Designing an antibody against a PilZ domain protein

The target was a PilZ domain-containing protein from Polyangiaceae, possibly just one domain of it. Its binding site spanned strands and loops rich in arginine, and the binder was an antibody Fv. All structures and binding effects here were predicted by computation, not measured.

Target sequence: MSYQGVERRRHRVYVTRNTEYHFRDSVCVAVRDRRSSSFRSAHLAHGLKLEGCIKIRPDGSEPSDTEPGIGDALFFLQPMSDGRPRQITTSRVERIDRPSKQDVMRYPSA

Starting antibody: VH: EVQLQQSGPELVKPGASVKISCKASGYTFSNDELHWVKQSHGKSLEWVGYTDLLDGYTGYNQKFKSKATLTLDNSSRTAYMELRSLTSEDSAVYYCVRDNDGIEVEGFDYWGQGTTLTVSS VL: DIKMTQSPSSMYASLGERVTITCKASQGISNYLSWFQQKPGKSPKTLIYRASNLADGVPSRFSGSGSGQDYSLTISSLEYEDMGIYYCLQDYSWPLTFGAGTKLELK

Structure prediction before any mutation:
């Protein structure tokens, strides 16, 4: 059986209210806006490594280097020229999926 | 405490341009969208477009794409809407509103106070 | 564009009365619907998000319901402070579109 374009075990999708963050391993390779049904041509998270998540509790929020779960925010670090990476967080993950074969084949080229 | 503070009312002549500001303050960093909504003369509200406060990405209602330009000064967390080639049909109250892509409430959760634009001959 | 048809356009109601306002989308919007209240001279205030969730600080007499194309806002027992104009909004797809509003006045 061929696995061309069907490496879904390496792919994960974290879905927030408005946005789908598509990953290969730990790197965000595509971002889709739910409201347009289109992959964005540019997004700040595109090409960034998932550094972990923000655990959100009634008594506070804390970063974690564990794999994100439902209710967590995604966490990235953007390299900056001054050597202090910019922290990027998303809204809460509502759903975690594997992408369809069609989705993986339609990811914007790197 | 979340606040969206808009610039004050504008009285302008037809054919001019105007730039309305909306400053976001009072909340922790998160990925937010700032939307613009037009309300004219008891008519229904109309969505103009949005700016992603994280990276300045903008989206427009096609109806407003030739009328409005949305920009962001990220250092001051101030969004701008420029309206050009003004006519009396542009007279309205313009709101900025946050789409909460953060931790708590979903969708439009906080509205600016509105900016009244009057275009008079 | 998704058209949001809001009914009625205006109504009179008495204190303590149960009030229902409806909003019909021209296609299914999967509960991506919000309700807002606007009082004269004021900004809109969010009442309901995701069709049925009550926003913070909104009295429990407000509730939202519906699915698919058909949505309702209900005030279980009308109070004087509830007078104003009510709007629905779909954020299922671009462009975002509002209903035309319902003006609620004291009888």
């Amino acid at each position: 059986m061929s696995y061309q374009g069907v490496e879904r075990r390496r792919h994960r999708v974290y879905v927030t209210r408005n946005t789908e963050y598509h990953f290969r391993d730990s790197v965000c390779v595509a971002v889709r806006d739910r409201r347009s049904s289109s992959f964005r041509s540019a997004h700040l998270a595109h090409g960034l490594k998932l550094e972990g998540c923000i655990k959100i509790r009634p008594d506070g929020s804390e970063p974690s280097d564990t794999e994100p779960g439902i209710g967590d925010a995604l966490f990235f670090l953007q390299p900056m020229s001054d050597g202090r990476p910019r922290q990027i967080t998303t809204s809460r993950v509502e759903r975690i999926d594997r992408p369809s074969k069609q989705d993986v084949m339609r990811y914007p080229s790197a | 405490e979340v606040q969206l503070q808009q610039s004050g009312p504008e009285l302008v002549k037809p054919g001019a341009s105007v730039k309305i500001s909306c400053k976001a303050s009072g909340y922790t960093f998160s990925n937010d969208e700032l939307h613009w909504v037009k309300q004219s003369h008891g008519k229904s509200l109309e969505w103009v477009g949005y700016t992603d406060l994280l990276d300045g990405y903008t989206g427009y209602n096609q109806k407003f794409k030739s009328k409005a330009t949305l920009t962001l000064d990220n250092s001051s967390r101030t969004a701008y809407m420029e309206l050009r080639s003004l006519t009396s049909e542009d007279s309205a109250v313009y709101y900025c509103v946050r789409d909460n892509d953060g931790i708590e409430v979903e969708g439009f959760d906080y509205w600016g106070q509105g900016t009244t634009l009057t275009v008079s001959s | 564009d998704i058209k949001m048809t809001q009914s009625p356009s205006s109504m009179y109601a008495s204190l303590g009365e149960r009030v229902t306002i409806t909003c019909k989308a021209s296609q299914g919007i999967s509960n991506y619907l919000s309700w807002f209240q606007q009082k004269p001279g004021k900004s809109p205030k969010t009442l309901i998000y995701r069709a049925s969730n009550l926003a913070d600080g909104v009295p429990s007499r407000f509730s939202g319901s519906g699915s698919g194309q058909d949505y309702s806002l209900t005030i279980s027992s009308l109070e004087y402070e509830d007078m104003g104009i009510y709007y629905c909004l779909q954020d299922y797809s671009w462009p975002l579109t509002f209903g035309a509003g319902t003006k609620l006045e004291l009888k």

The prefixes H: and L: mark the antibody's heavy and light chains, and unprefixed residues belong to the target. Numbering is sequential along each chain. Each candidate was built on and compared with the current lead, initially the starting antibody.

Upon H:D101->H + L:S93->D, the complex was predicted to form far less readily. H:D101, in CDR-H3, had hydrogen bonded to S91, while L:S93, in CDR-L3, only grazed R35. A bulkier histidine may have fitted poorly beside S91, but the candidate had no reliable pose, and neither substitution could be singled out.

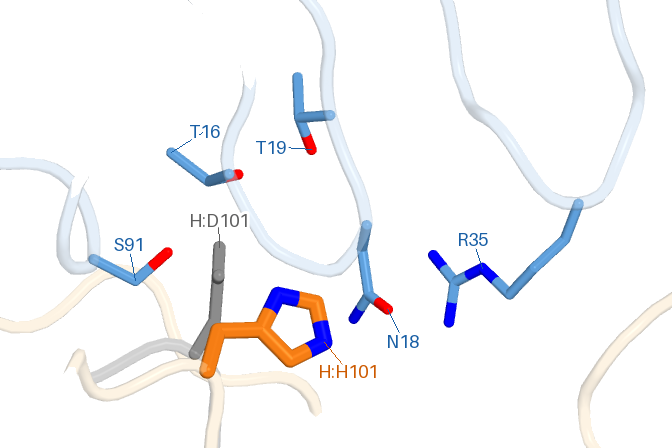
H:D101->H overlaid on the lead's pose near T16, N18, T19, R35 and S91, with the old side chain gray, the new one orange and target residues blue. Dashes in these pictures mark polar contacts in a single prediction; the discussion ignores those that don't recur across predictions.

With H:D99->L + L:Y32->E, binding was expected to be far poorer. H:D99 in CDR-H3 had formed a salt bridge with R35, and L:Y32 in CDR-L1 had rested against R34. No convincing arrangement emerged, perhaps because leucine cannot pair with a charge, or because glutamate lacks tyrosine's flat packing surface.

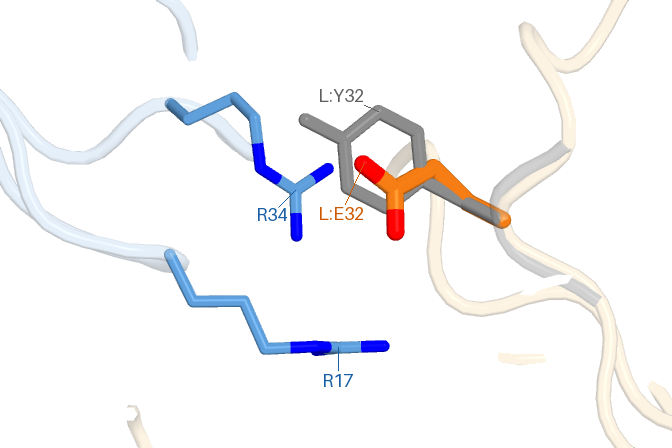
L:Y32->E overlaid on the lead's pose, with R17 and R34.

The prediction for H:F29->Y + L:Y92->D was that binding stayed flat, so the lead stood. In CDR-H1, H:Y29 lost a faint contact with Q87. In CDR-L3, L:D92 gave up a backbone hydrogen bond to R34 and merely skimmed R34 and R35. Gains elsewhere, including a salt bridge from L:D91 to R34, may have compensated.

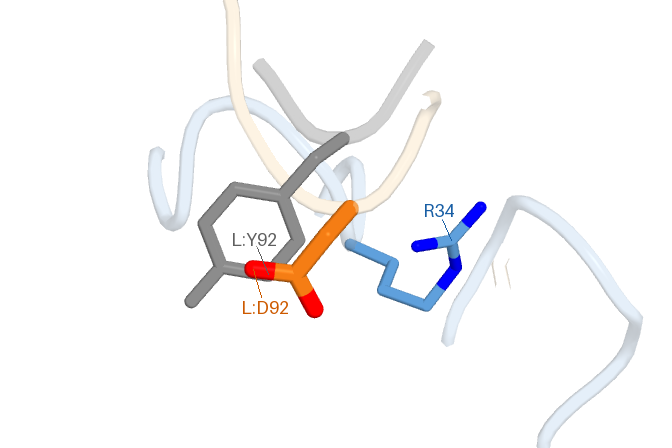
L:Y92->D beside R34.

Upon L:Y32->A + L:D91->S, the modelled complex formed far less readily. L:D91 had made a salt bridge with R17 and a backbone hydrogen bond to R34. Removing its charge along with the L:Y32 ring probably left these arginines poorly held, though the new contacts were uncertain.

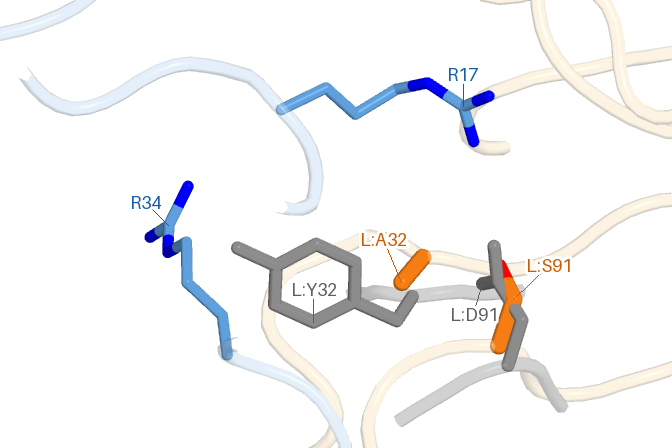
L:Y32->A + L:D91->S with R17 and R34.

With H:F29->Q, binding was expected to be comparable, and the substitution was not kept. Like tyrosine, glutamine lost the glancing contact with Q87 and found no lasting replacement, suggesting that this position contributed little.

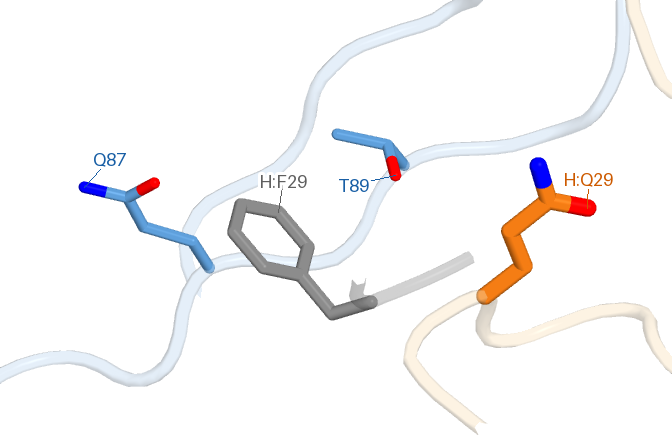
H:F29->Q near Q87 and T89.

The prediction for H:N31->H + H:D99->E was that binding went up, and this candidate became the current lead. In CDR-H1, asparagine had only brushed Y21, T89 and T90, whereas histidine hydrogen bonded to Y21. H:E99 kept the R35 salt bridge and added another with R17, plus a hydrogen bond to N18, plausibly because glutamate reaches one carbon farther than aspartate. L:D91 also gained salt bridges with R34 and R35. Either substitution, or both, could have driven the gain.

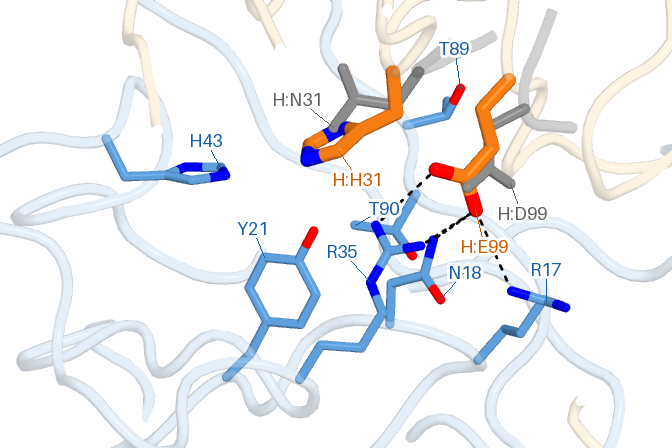
H:N31->H + H:D99->E among R17, N18, Y21, R35, H43, T89 and T90.

Upon H:E106->P, the complex was predicted to form less readily. This CDR-H3 glutamate had lain against R17 and paired with its charge, while proline hardly reached it. That pairing apparently mattered more than any repulsion from nearby E94, although proline may also have strained the loop.

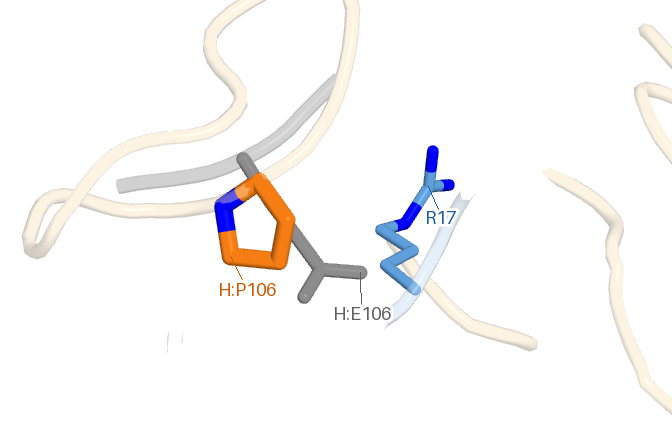
H:E106->P beside R17.

With H:E33->Y, binding was expected to be better, and the candidate took over as the current lead. The CDR-H1 glutamate had formed a salt bridge with R35 but sat close to the negatively charged D33. Tyrosine removed that conflict and packed against N18, which also gained a hydrogen bond from H:D101. With H:E99 and L:D91 already engaging R35, this acid was probably dispensable.

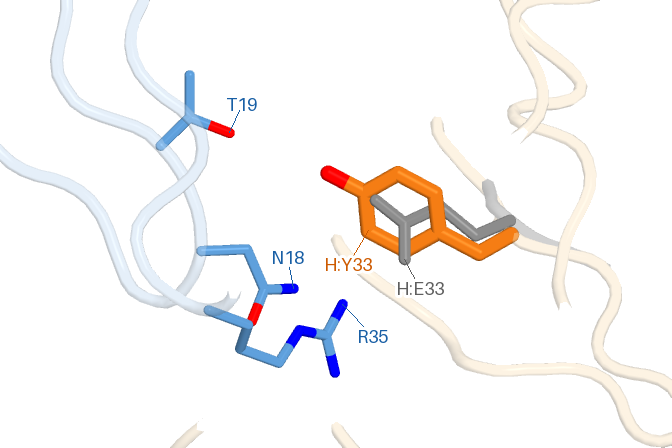
H:E33->Y with N18, T19 and R35.

For H:F108->L, computed binding was flat, and phenylalanine stayed. This CDR-H3 residue had only grazed R35, and leucine made no consistent contact. Changes elsewhere seemed to cancel out: H:L54 gained packing against I88, for example, while H:D101 lost its hydrogen bond to N18.

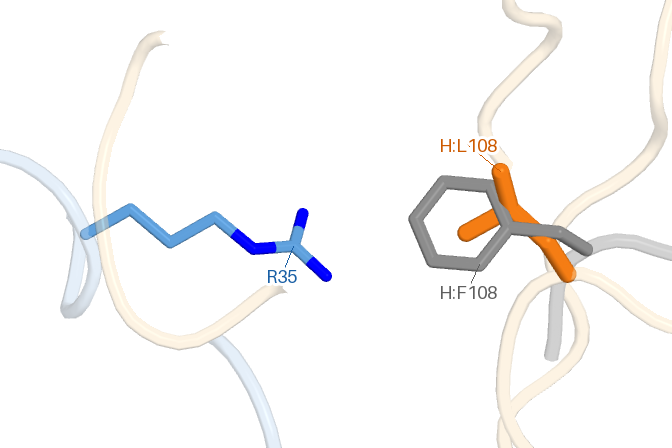
H:F108->L near R35.

Upon L:R50->P, the modelled complex formed about as readily, leaving the lead unchanged. The CDR-L2 arginine had paired with E94 but also pressed against the like-charged R17, so proline presumably removed an attraction and a repulsion together. H:V105 and L:Y32 gained packing against R17, while H:E106 lost its salt bridge there.

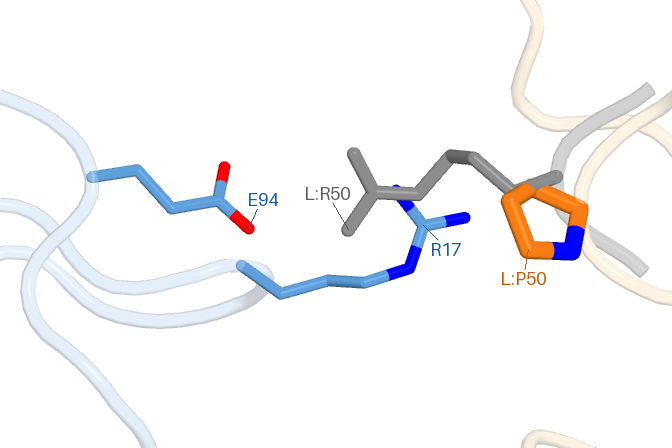
L:R50->P with R17 and E94.

With H:G107->Y + L:S93->E, binding was expected to be far poorer. H:G107 in CDR-H3 had lightly touched R17, as L:S93 had R35. Such faint contacts did not explain the loss, and the candidate could not be placed reliably. A ring may not have fitted where glycine sat, but an acid at L:93 had also been part of an earlier steep decline.

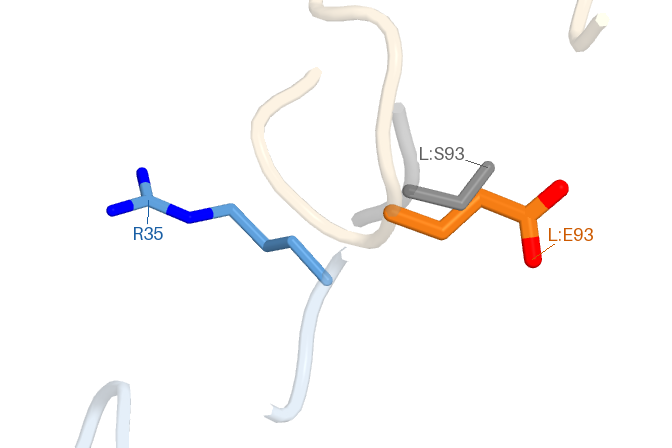
L:S93->E overlaid on the lead's pose, with R35.

The prediction for H:D55->N + L:L96->V was that binding went sharply down. H:D55 in CDR-H2 had formed a salt bridge with R40, while L:L96 in CDR-L3 just reached R35. Asparagine keeps aspartate's shape without its charge, making the lost bridge a reasonable suspect. With no dependable pose, however, valine's part remained open.

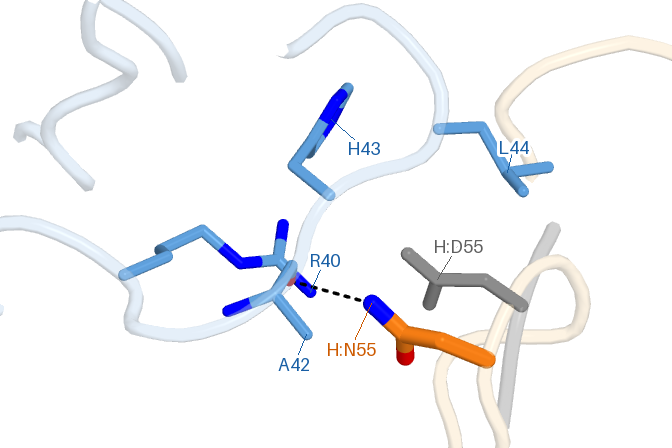
H:D55->N with R40, A42, H43 and L44.

Upon H:Y57->I + H:E104->Q, the complex was predicted to form far less readily. The CDR-H2 tyrosine had packed against R40, whereas isoleucine only brushed R40 and A42. In CDR-H3, H:Q104 lost faint contacts with I56 and R92. Hydrogen bonds elsewhere to D33, R35 and T89 also disappeared. An aromatic face suits arginine's flat tip, so losing the ring may have contributed.

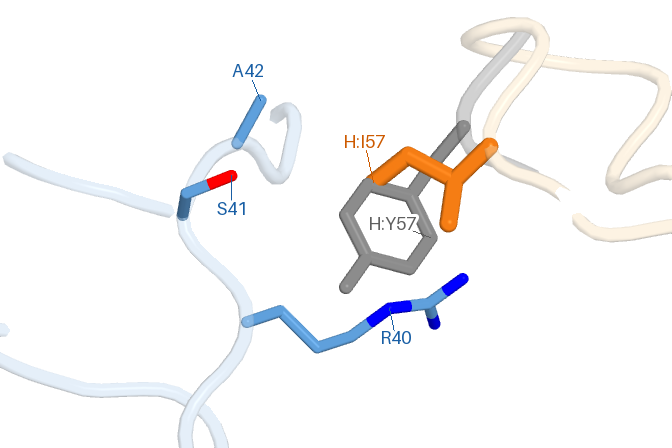
H:Y57->I with R40, S41 and A42.

With H:E99->D + L:Y92->K, binding was expected to be far poorer. H:E99 had engaged R17, N18 and R35, and L:Y92 had made a backbone hydrogen bond to R34. The new geometry was uncertain, but a shorter acid and a positive charge beside the target's arginines were both plausible liabilities.

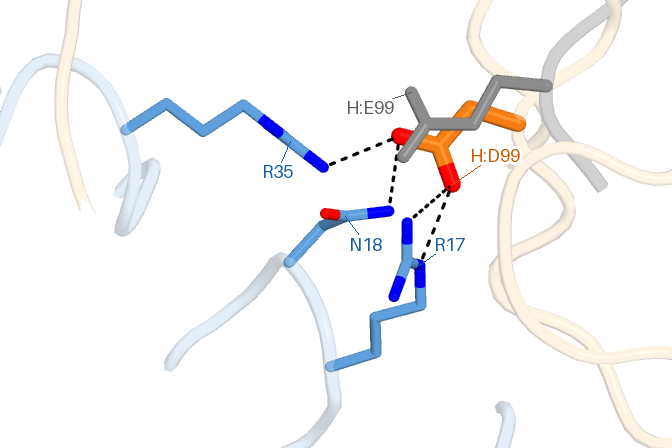
H:E99->D with R17, N18 and R35.

For H:G107->K, computed binding was sharply down. Glycine had scarcely contacted R17, yet replacing it alone left no trustworthy pose. Lysine may have repelled R17, but since the candidate with neutral tyrosine here also fared badly, a need for glycine's small size or flexibility would fit both results.

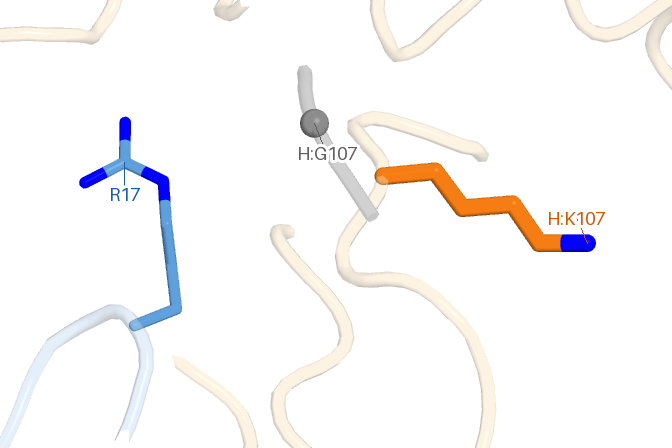
H:G107->K beside R17.

Upon H:E99->D + H:I103->N, the modelled complex formed far less readily. H:I103 in CDR-H3 had packed against I56 and A73 and made a backbone hydrogen bond to R92. The new contacts could not be read with confidence. Losing that hydrophobic packing was one possible cause, and shortening H:E99 again was another.

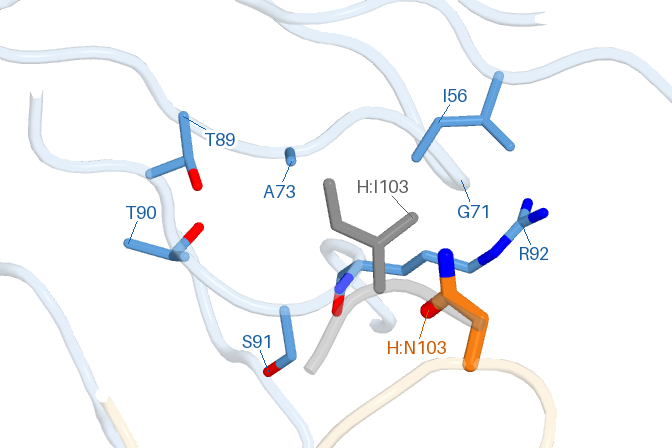
H:I103->N overlaid on the lead's pose, with I56, G71, A73, T89, T90, S91 and R92.

With H:L54->Y, binding was expected to be comparable, and leucine was retained. Both side chains rested against L44, suggesting that this CDR-H2 position could supply its hydrophobic contact in more than one shape.

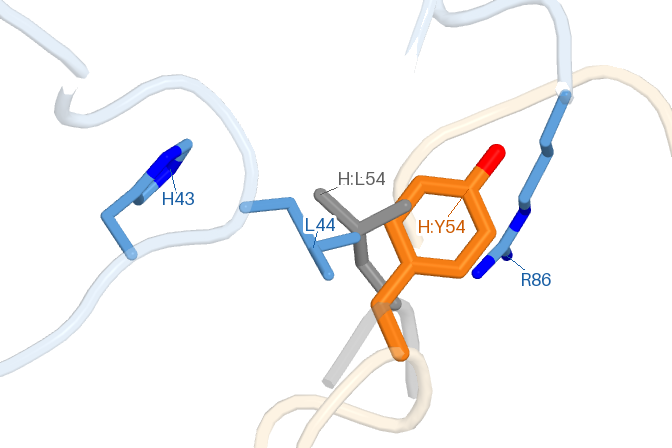
H:L54->Y with H43, L44 and R86.

The prediction for H:D101->N + H:I103->N was that binding went up, making this the current lead. H:N101 still hydrogen bonded to N18 and now made a backbone hydrogen bond to S91, neither of which requires a charge. H:N103 lost the packing against I56 and A73 and only grazed R92. Elsewhere, H:H31 settled against T90 and S91 and H:L54 gained a backbone hydrogen bond to R86, while hydrogen bonds to D33, R35 and T89 were lost. These trades did not clearly explain the gain, but they showed that H:N103 could be tolerated, casting more suspicion on H:E99->D in the earlier pairing.

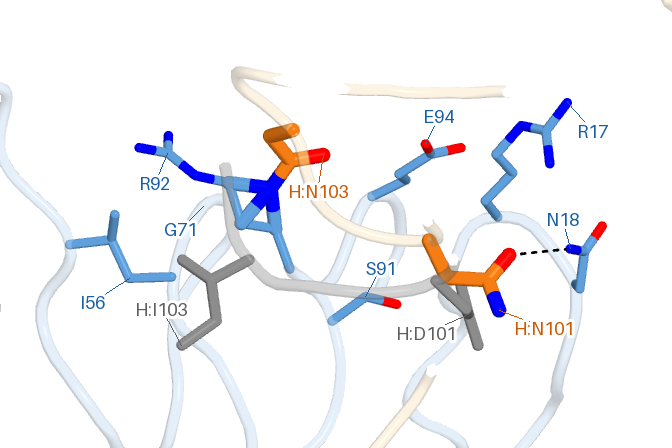
H:D101->N + H:I103->N among R17, N18, I56, G71, S91, R92 and E94.

That candidate was the best overall. It carried H:N31->H + H:E33->Y + H:D99->E + H:D101->N + H:I103->N, had a confidently modelled interface, and was predicted to bind far better than the starting antibody.

Final antibody: VH: EVQLQQSGPELVKPGASVKISCKASGYTFSHDYLHWVKQSHGKSLEWVGYTDLLDGYTGYNQKFKSKATLTLDNSSRTAYMELRSLTSEDSAVYYCVRENNGNEVEGFDYWGQGTTLTVSS VL: DIKMTQSPSSMYASLGERVTITCKASQGISNYLSWFQQKPGKSPKTLIYRASNLADGVPSRFSGSGSGQDYSLTISSLEYEDMGIYYCLQDYSWPLTFGAGTKLELK

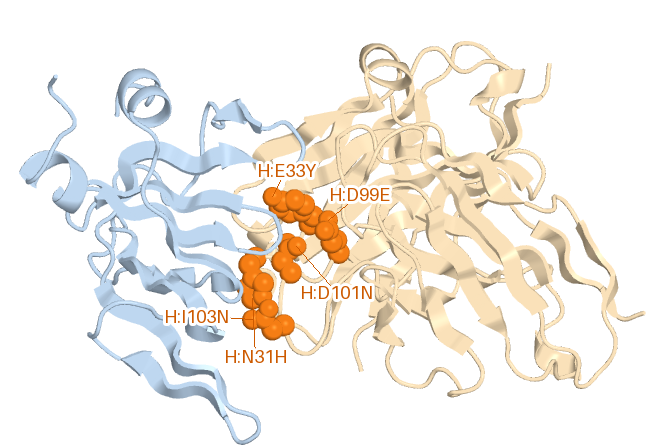
The final complex, with the target pale blue, the antibody pale orange and the substituted side chains as orange spheres.

For this target, the predictions favored well-placed acids facing the arginines: the longer H:E99 between R17 and R35, H:E106 at R17, L:D91 among R17, R34 and R35, and H:D52 and H:D55 at R40. Aromatic rings accompanied them, with H:Y57 against R40, L:Y32 against R34 and L:W94 against R35. Around N18, T90 and S91, the favored designs used the polar side chains of H:H31, H:Y33 and H:N101, while L44 accepted either leucine or tyrosine at H:54.

The predictions argued against an acid at H:33, close to D33, and against large side chains at H:107. Paired substitutions gave more tentative warnings against acids at L:93, lysine at L:92, histidine at H:101, and removing the charges or rings that held the arginines. Even on this positive surface, negative charge appeared useful only where it could reach a partner at little cost from the target's own acids.